Researcher: The target is a peptidase M24 domain-containing protein from the Terrabacteria group, possibly just one domain of it: MRKNGATGSSFDTIVASGVSSSLPHGVASDKVLEKGDFVTLDFGAYYKGYCSDLTRTVSLGNPRDERLKEIYEIVLESQKHALAHIKPGMSGKEADALSRDLIEAKGYGDHFGHSLGHGIGLAIHEEPRLSKLSEDPLEPGMVVTVEPGIYIPNVGGVRIEDDVVITENGIELLTHSPKELLILE

The starting design is a three-helix minibinder: SRERRRQMWRRALVQHALIAFQLVEEGATDEEVEEAAREIRKELKRMGFTPSEIKRFISKFRKYVRKLREQ

Predicted structure:
């Protein structure tokens, strides 16, 4: 069995994919973990030949600061909005705006300091980009991440990331991990 | 040292929450979840947790998997 990694769920799929063990990528090994903190879990999974890229944010105990729950809800809403409206022909800039405009409208625009997403392929962080700088259109068959985030210094941050394929009429989610806030006690 | 033990516990919670997310994402069966629980139990024992602590941890792990499946 792989070291602490997922094995053999949906026996045919996961066993056939040879899911390798994964270590948490979103938690630095020397970071002090305090009750009430948000923790970002950034991980990959093999499913039907895809190496996925996911981020989920969890809370270690009840959130310490009321702003943490607020930004979680804003990030989640902004991500769902982008997933519902991204379609072929849209530029990376237009896609980025779907989440960014919502986050800005809630007053957190200065706290979303990265692109909405990027292409997934042999070259990590390659085209297409879902960013303010991308004029290139999204086309069916492209695989990209959708990963809005809000980060408040000395309080905490949230990122929620899924992978999608651009279809002829919109997108199809490649990742399905639940997105409601999980509290670890 | 009491602080070190709290950090060990918290790191274990985070690490195994990640495993719960991964299992659910990959469509793990109940048997595969229980296999993961057995491996987690072995790891917690090596880390020096007591049987009572391990029992509570595994109960939490199963709860997280269940909650994630229900969303």
């Amino acid at each position: 069995m792989r070291k602490n990694g997922a094995t053999g769920s949906s026996f045919d799929t996961i066993v056939a994919s040879g899911v390798s063990s994964s270590l948490p990528h979103g938690v630095a090994s020397d970071k002090v973990l305090e009750k009430g903190d948000f923790v970002t879990l950034d991980f990959g999974a093999y499913y039907k030949g895809y190496c996925s890229d996911l981020t989920r944010t969890v809370s270690l105990g009840n959130p310490r600061d009321e702003r943490l729950k607020e930004i979680y809800e804003i990030v989640l809403e902004s991500q769902k909005h982008a997933l519902a409206h991204i379609k072929p022909g849209m530029s990376g800039k237009e896609a980025d705006a779907l989440s960014r405009d919502l986050i800005e409208a809630k007053g957190y625009g200065d706290h979303f300091g990265h692109s909405l997403g990027h292409g997934i392929g042999l070259a990590i962080h390659e085209e297409p980009r879902l960013s303010k700088l991308s004029e290139d259109p999204l086309e069916p068959g492209m695989v990209v991440t959708v990963e809005p985030g809000i980060y408040i210094p000395n309080v905490g941050g949230v990122r929620i990331e899924d992978d999608v394929v651009i279809t002829e009429n919109g997108i199809e989610l490649l990742t399905h991990s639940p997105k409601e806030l999980l509290i670890l006690e | 040292s009491r602080e070190r033990r709290r950090q060990m516990w918290r790191r274990a919670l985070v690490q195994h929450a990640l495993i719960a997310f991964q299992l659910v994402e990959e469509g793990a069966t109940d048997e595969e979840v229980e296999e993961a629980a057995r491996e987690i139990r072995k790891e917690l024992k090596r880390m020096g947790f007591t049987p009572s602590e391990i029992k509570r941890f595994i109960s939490k792990f199963r709860k997280y998997v269940r909650k994630l499946r229900e969303q």

How does it sit?

Modeller: All the structures and effects here are computed, with no binding measurements behind them. The binder's first helix makes most of the contacts. Its Phe21 lies against target Leu41, Phe43, Arg56, Val58 and Leu182, while its Glu25 hydrogen-bonds to target His176 and Ser177. The third helix runs along the target's C-terminal stretch.

Researcher: Taking that binder as the reference, is tyrosine in place of Arg10, with arginine in place of Lys63, an upgrade?

Modeller: Yes, a predicted upgrade, and this variant becomes the reference. On the first helix, Tyr10 gives up arginine's hydrogen bond to the backbone of target Leu33 but packs against Leu33, Glu34 and Leu60. A broad ring plausibly suits those leucines. On the third helix, Arg63 bonds to the backbone of target Glu185, where lysine had no steady contact. Either mutation could be responsible.

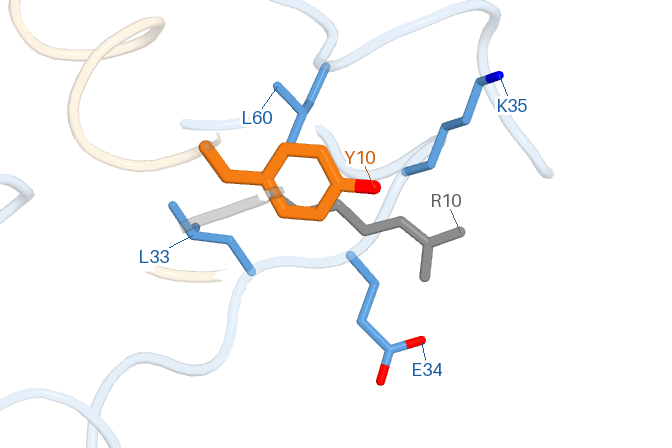
Tyrosine in place of Arg10 near target Leu33, Glu34 and Leu60, with the old side chain gray, the new one orange and target residues blue. Each close-up shows one of several predicted models, with close polar atoms joined by dashes; the discussion ignores those that don't recur across predictions.

Researcher: How is the thermodynamic favourability of binding affected by arginine in place of Tyr10, alanine in place of Leu18 and leucine in place of Gln22?

Modeller: It goes down in the prediction. Arg10 regains its backbone bond but loses target Glu34 and Leu60. Ala18 still meets target Phe43, though with less side chain, and Leu22 adds target Tyr47. The pose shifts, and the binder's Arg63 loses its bond. Reduced nonpolar packing may explain the drop.

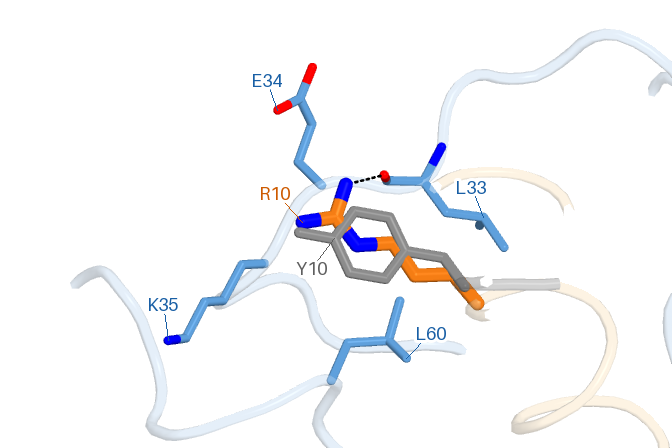
Arginine in place of Tyr10, with target Leu33, Glu34 and Leu60.

Researcher: Do alanine in place of Leu18, aspartate in place of Glu25 and leucine in place of Lys60 reduce affinity?

Modeller: Yes, predicted affinity decreases, and the binder moves. Asp25 keeps the backbone bonds to target His176 and Ser177 but loses the bond to the serine's side chain and the packing on Thr175, perhaps because it is a carbon shorter. The binder's new Leu60 cannot bond to target Glu185 as lysine did. Ala18 keeps target Phe43 and adds Thr13.

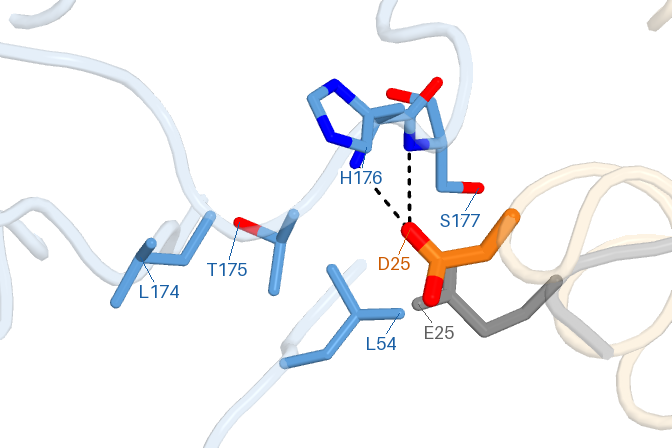
Aspartate in place of Glu25, with target Leu54, Thr175, His176 and Ser177.

Researcher: Are glutamate in place of Gln7, leucine in place of Gln15 and isoleucine in place of Tyr64 predicted to strengthen or weaken binding?

Modeller: To weaken it. Glu7 preserves glutamine's contacts with target Val32 and Leu33, and Leu15 trades target Leu23 for Phe11. On the third helix, Ile64 only grazes target Leu182 and Leu184, which the larger tyrosine covered. The pose changes and other contacts along that helix disappear, suggesting it is less well seated.

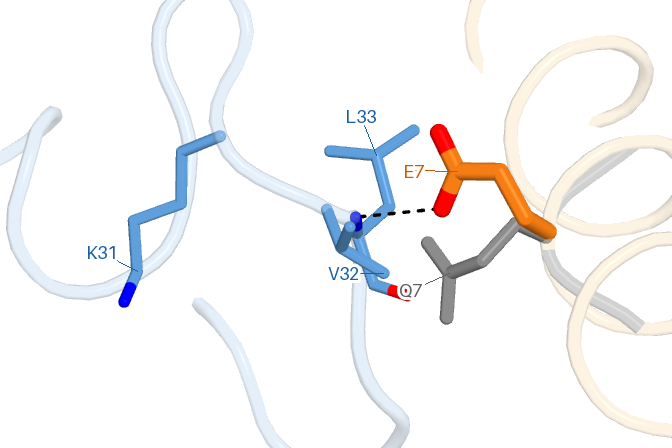
Glutamate in place of Gln7 near target Val32 and Leu33, with the old binder overlaid on the new pose.

Researcher: Is aspartate in place of Arg11, with glutamine in place of Phe21, an upgrade?

Modeller: No, a large predicted downgrade, with an altered pose. Asp11 loses arginine's bond to the backbone of target Lys31. Gln21 gains a bond to target Ser177 but leaves Leu41, Val58 and Leu182. An amide is probably a poor substitute for a ring among those greasy side chains.

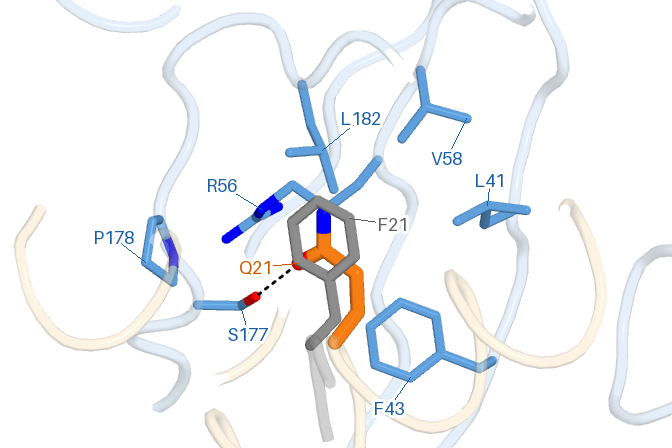
Glutamine in place of Phe21, with target Leu41, Phe43, Arg56, Val58 and Leu182.

Researcher: What happens to the favourability of binding with glycine in place of Glu35 and glutamate in place of Leu68?

Modeller: Computed favourability falls sharply. Glu68 keeps target Pro178 but swaps Leu182 for His176, putting a charge where leucine made nonpolar contacts. The binder shifts, and its Phe21 also loses target Leu182. Position 35 has no steady contact either way, though glycine could loosen the second helix.

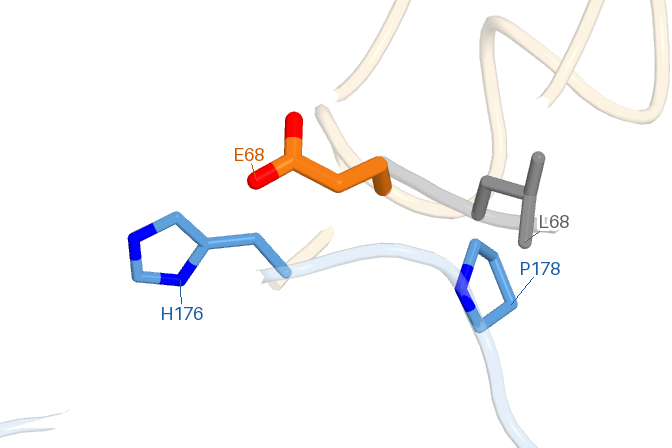
Glutamate in place of Leu68 near target His176 and Pro178, with the old binder overlaid on the new pose.

Researcher: Do lysine in place of Arg4, phenylalanine in place of Leu18 and aspartate in place of Glu39 reduce affinity?

Modeller: Yes, affinity is expected to decrease. Phe18 keeps target Phe43 and adds Pro24, Asp39 merely brushes target Val15, and position 4 stays clear of the interface. These contacts don't explain the decline.

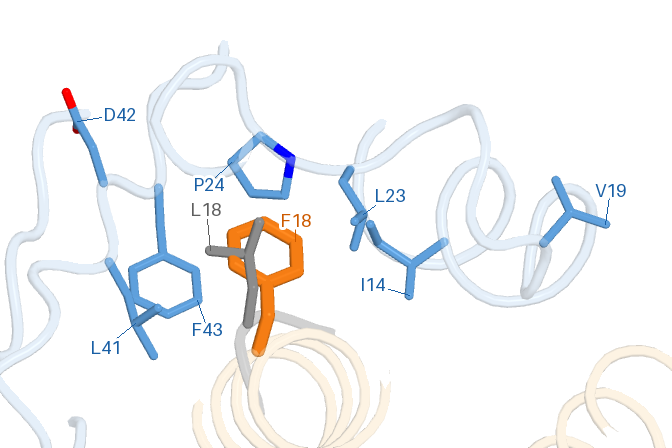
Phenylalanine in place of Leu18, with target Pro24, Leu41 and Phe43.

Researcher: Would alanine in place of Arg63 and proline in place of Lys67 strengthen or weaken binding?

Modeller: They are predicted to weaken it greatly. Ala63 loses the bond to target Glu185, and Pro67 loses lysine's packing on target Leu182. Proline lacks the backbone hydrogen that a helix needs, so it may distort the third helix. Consistent with that, the pose shifts and the binder's Gln71 lets go of target Glu180.

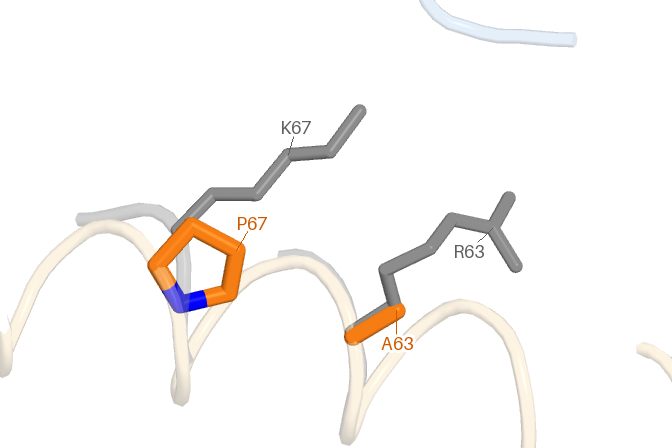
Alanine in place of Arg63 and proline in place of Lys67, with the old binder overlaid on the new pose.

Researcher: Is isoleucine in place of Val14, with tryptophan in place of Ile19, an upgrade?

Modeller: No, a modelled downgrade. Ile14 adds target Leu33 to valine's contact with Val39, while Trp19, like the isoleucine before it, finds no steady partner. The binder repositions and its Lys67 loses target Leu182. The extra bulk may disturb the fit, but the contacts give no clear cause.

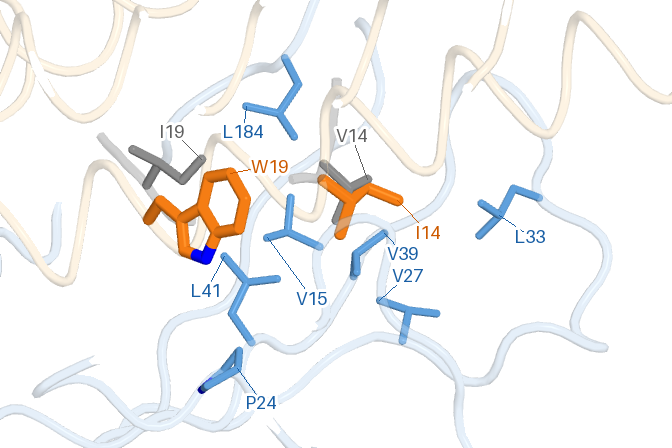
Isoleucine in place of Val14 and tryptophan in place of Ile19, with target Val15, Pro24, Leu33 and Val39.

Researcher: How do lysine in place of Gln7, glutamate in place of Lys60 and phenylalanine in place of Leu68 affect favourability?

Modeller: It drops steeply in the model, and the pose moves. Lys7 loses glutamine's hold on target Val32 and Leu33. Glu60 loses target Glu185, possibly through repulsion between like charges. Phe68 retains target Pro178 and Leu182, so the other two mutations are the more obvious suspects.

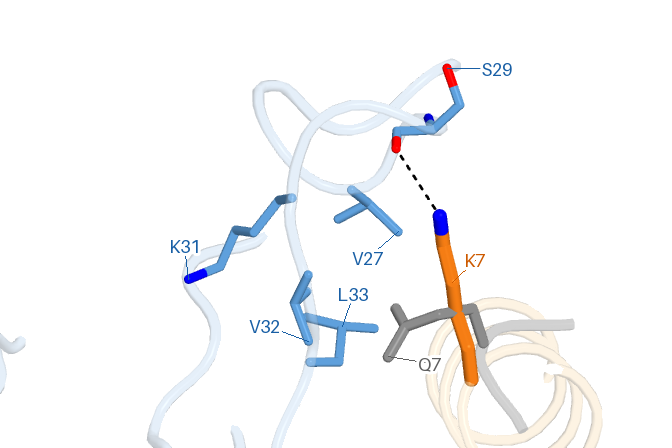
Lysine in place of Gln7, with target Lys31, Val32 and Leu33.

Researcher: Do methionine in place of Leu13, threonine in place of Ile58 and alanine in place of Ser59 reduce affinity?

Modeller: No, predicted affinity increases, making this the new reference. On the first helix, Leu13 only skimmed target Leu60 and Leu184. The longer, flexible Met13 settles against both and reaches Glu185, although the binder's Arg11 stops packing on target Leu33. Binder positions 58 and 59 make no steady contact before or after, so methionine is the likeliest contributor, though it isn't tested alone.

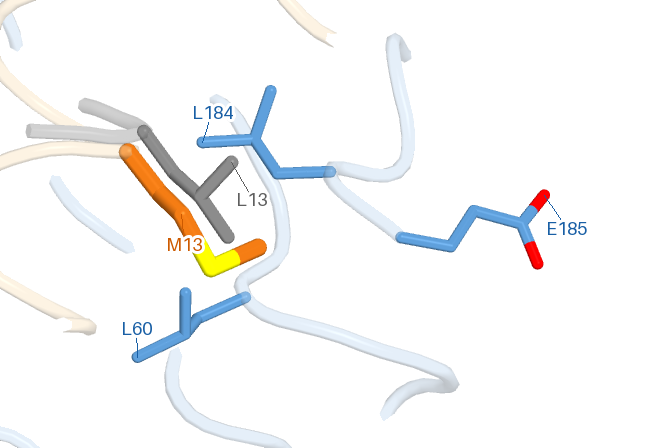
Methionine in place of Leu13, with target Leu60, Leu184 and Glu185.

Researcher: Do methionine in place of Leu18, glutamate in place of Phe21 and glutamate in place of Ile40 strengthen or weaken binding?

Modeller: The prediction is weaker binding. Like glutamine earlier, Glu21 bonds to target Ser177 but abandons Leu41, Val58 and Leu182, again suggesting that this patch prefers a nonpolar partner. Met18 keeps target Phe43 and trades Pro24 for Leu41. Position 40, on the second helix, stays at the fringe of the interface.

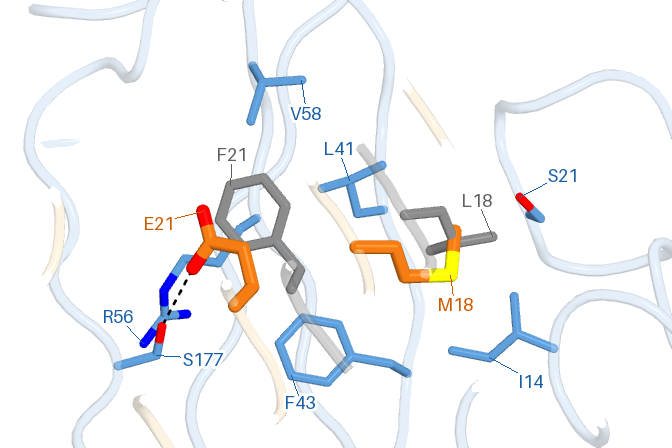
Glutamate in place of Phe21 and methionine in place of Leu18, with target Leu41, Phe43, Arg56, Val58 and Ser177.

Researcher: Is lysine in place of Gln22, with alanine in place of Leu68, an upgrade?

Modeller: No, it is computed to be a downgrade. Lys22 reproduces glutamine's packing on target Ile14 and Phe43 and its bond to the Gly44 backbone. The small Ala68 loses target Leu182, and the binder's Gln71 loses its backbone bonds to target Lys179 and Glu180. Leucine may help seat that end of the binder.

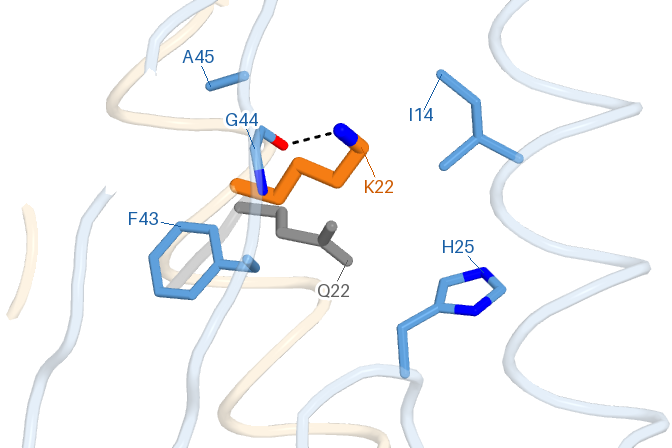
Lysine in place of Gln22, with target Ile14, Phe43 and Gly44.

Researcher: How does favourability respond to arginine in place of Met13 and leucine in place of Phe57?

Modeller: It is essentially unaffected in the prediction, so the reference stays. Arg13 exchanges methionine's packing for a hydrogen bond to the backbone of target Leu184, which may compensate. Both side chains are long, so reach could matter more here than greasiness. Position 57 has no steady target contact with either residue.

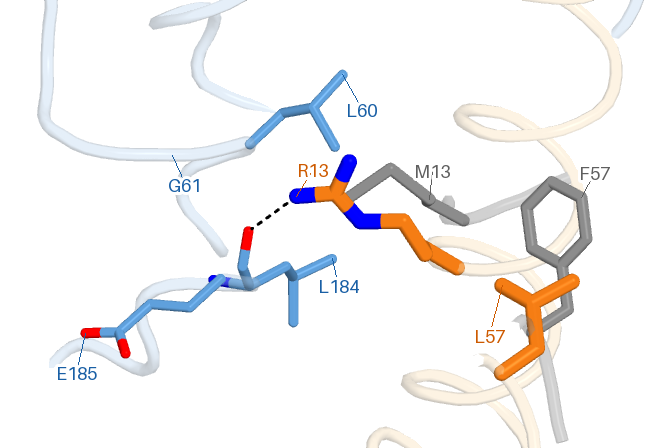
Arginine in place of Met13 and leucine in place of Phe57, with target Leu60, Leu184 and Glu185.

Researcher: Do glycine in place of Phe21, aspartate in place of Glu25 and isoleucine in place of Glu43 reduce affinity?

Modeller: Yes, predicted affinity falls heavily, and the binder has no reliable placement, so new contacts can't be read. The mutations remove the ring from the hydrophobic patch, shorten the side chain bonded to target Ser177, and replace a second-helix contact with target Val19. Disturbing two neighbouring anchors at once is a plausible cause.

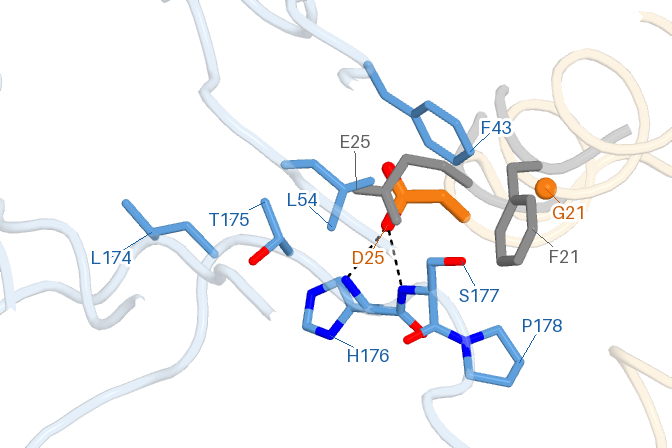
Glycine in place of Phe21 and aspartate in place of Glu25, with target Phe43, Leu54, His176 and Ser177.

Researcher: Which design comes out best overall?

Modeller: The one carrying Tyr10, Met13, Thr58, Ala59 and Arg63: SRERRRQMWYRAMVQHALIAFQLVEEGATDEEVEEAAREIRKELKRMGFTPSEIKRFTAKFRRYVRKLREQ

It is predicted to bind better than the start, with a confidently modelled interface, although Arg63's bond to the target is no longer a steady contact.

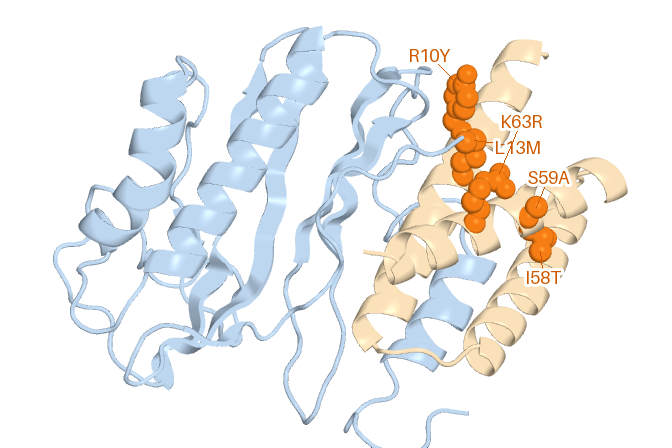
The whole final complex, with the target pale blue, the binder pale orange and side chains that differ from the start as orange spheres.

Researcher: What does this target want from a binder?

Modeller: The predictions favour an aromatic ring at binder position 21, against the patch around target Leu41, Phe43, Val58 and Leu182, and glutamate at 25, reaching target His176 and Ser177. Along the same helix, they favour glutamine at 7 and arginine at 11 for backbone bonds, tyrosine at 10, a long side chain at 13 and leucine at 18. On the third helix, they favour Tyr64 and Leu68 against the target's nonpolar C-terminal residues, with basic side chains near target Glu185.

Because the mutations come in groups, each preference is an inference. The predictions argue against polar residues or glycine at binder position 21, smaller side chains at 25, 64 or 68, acids at 11, 60 or 68, and proline or glycine within the helices.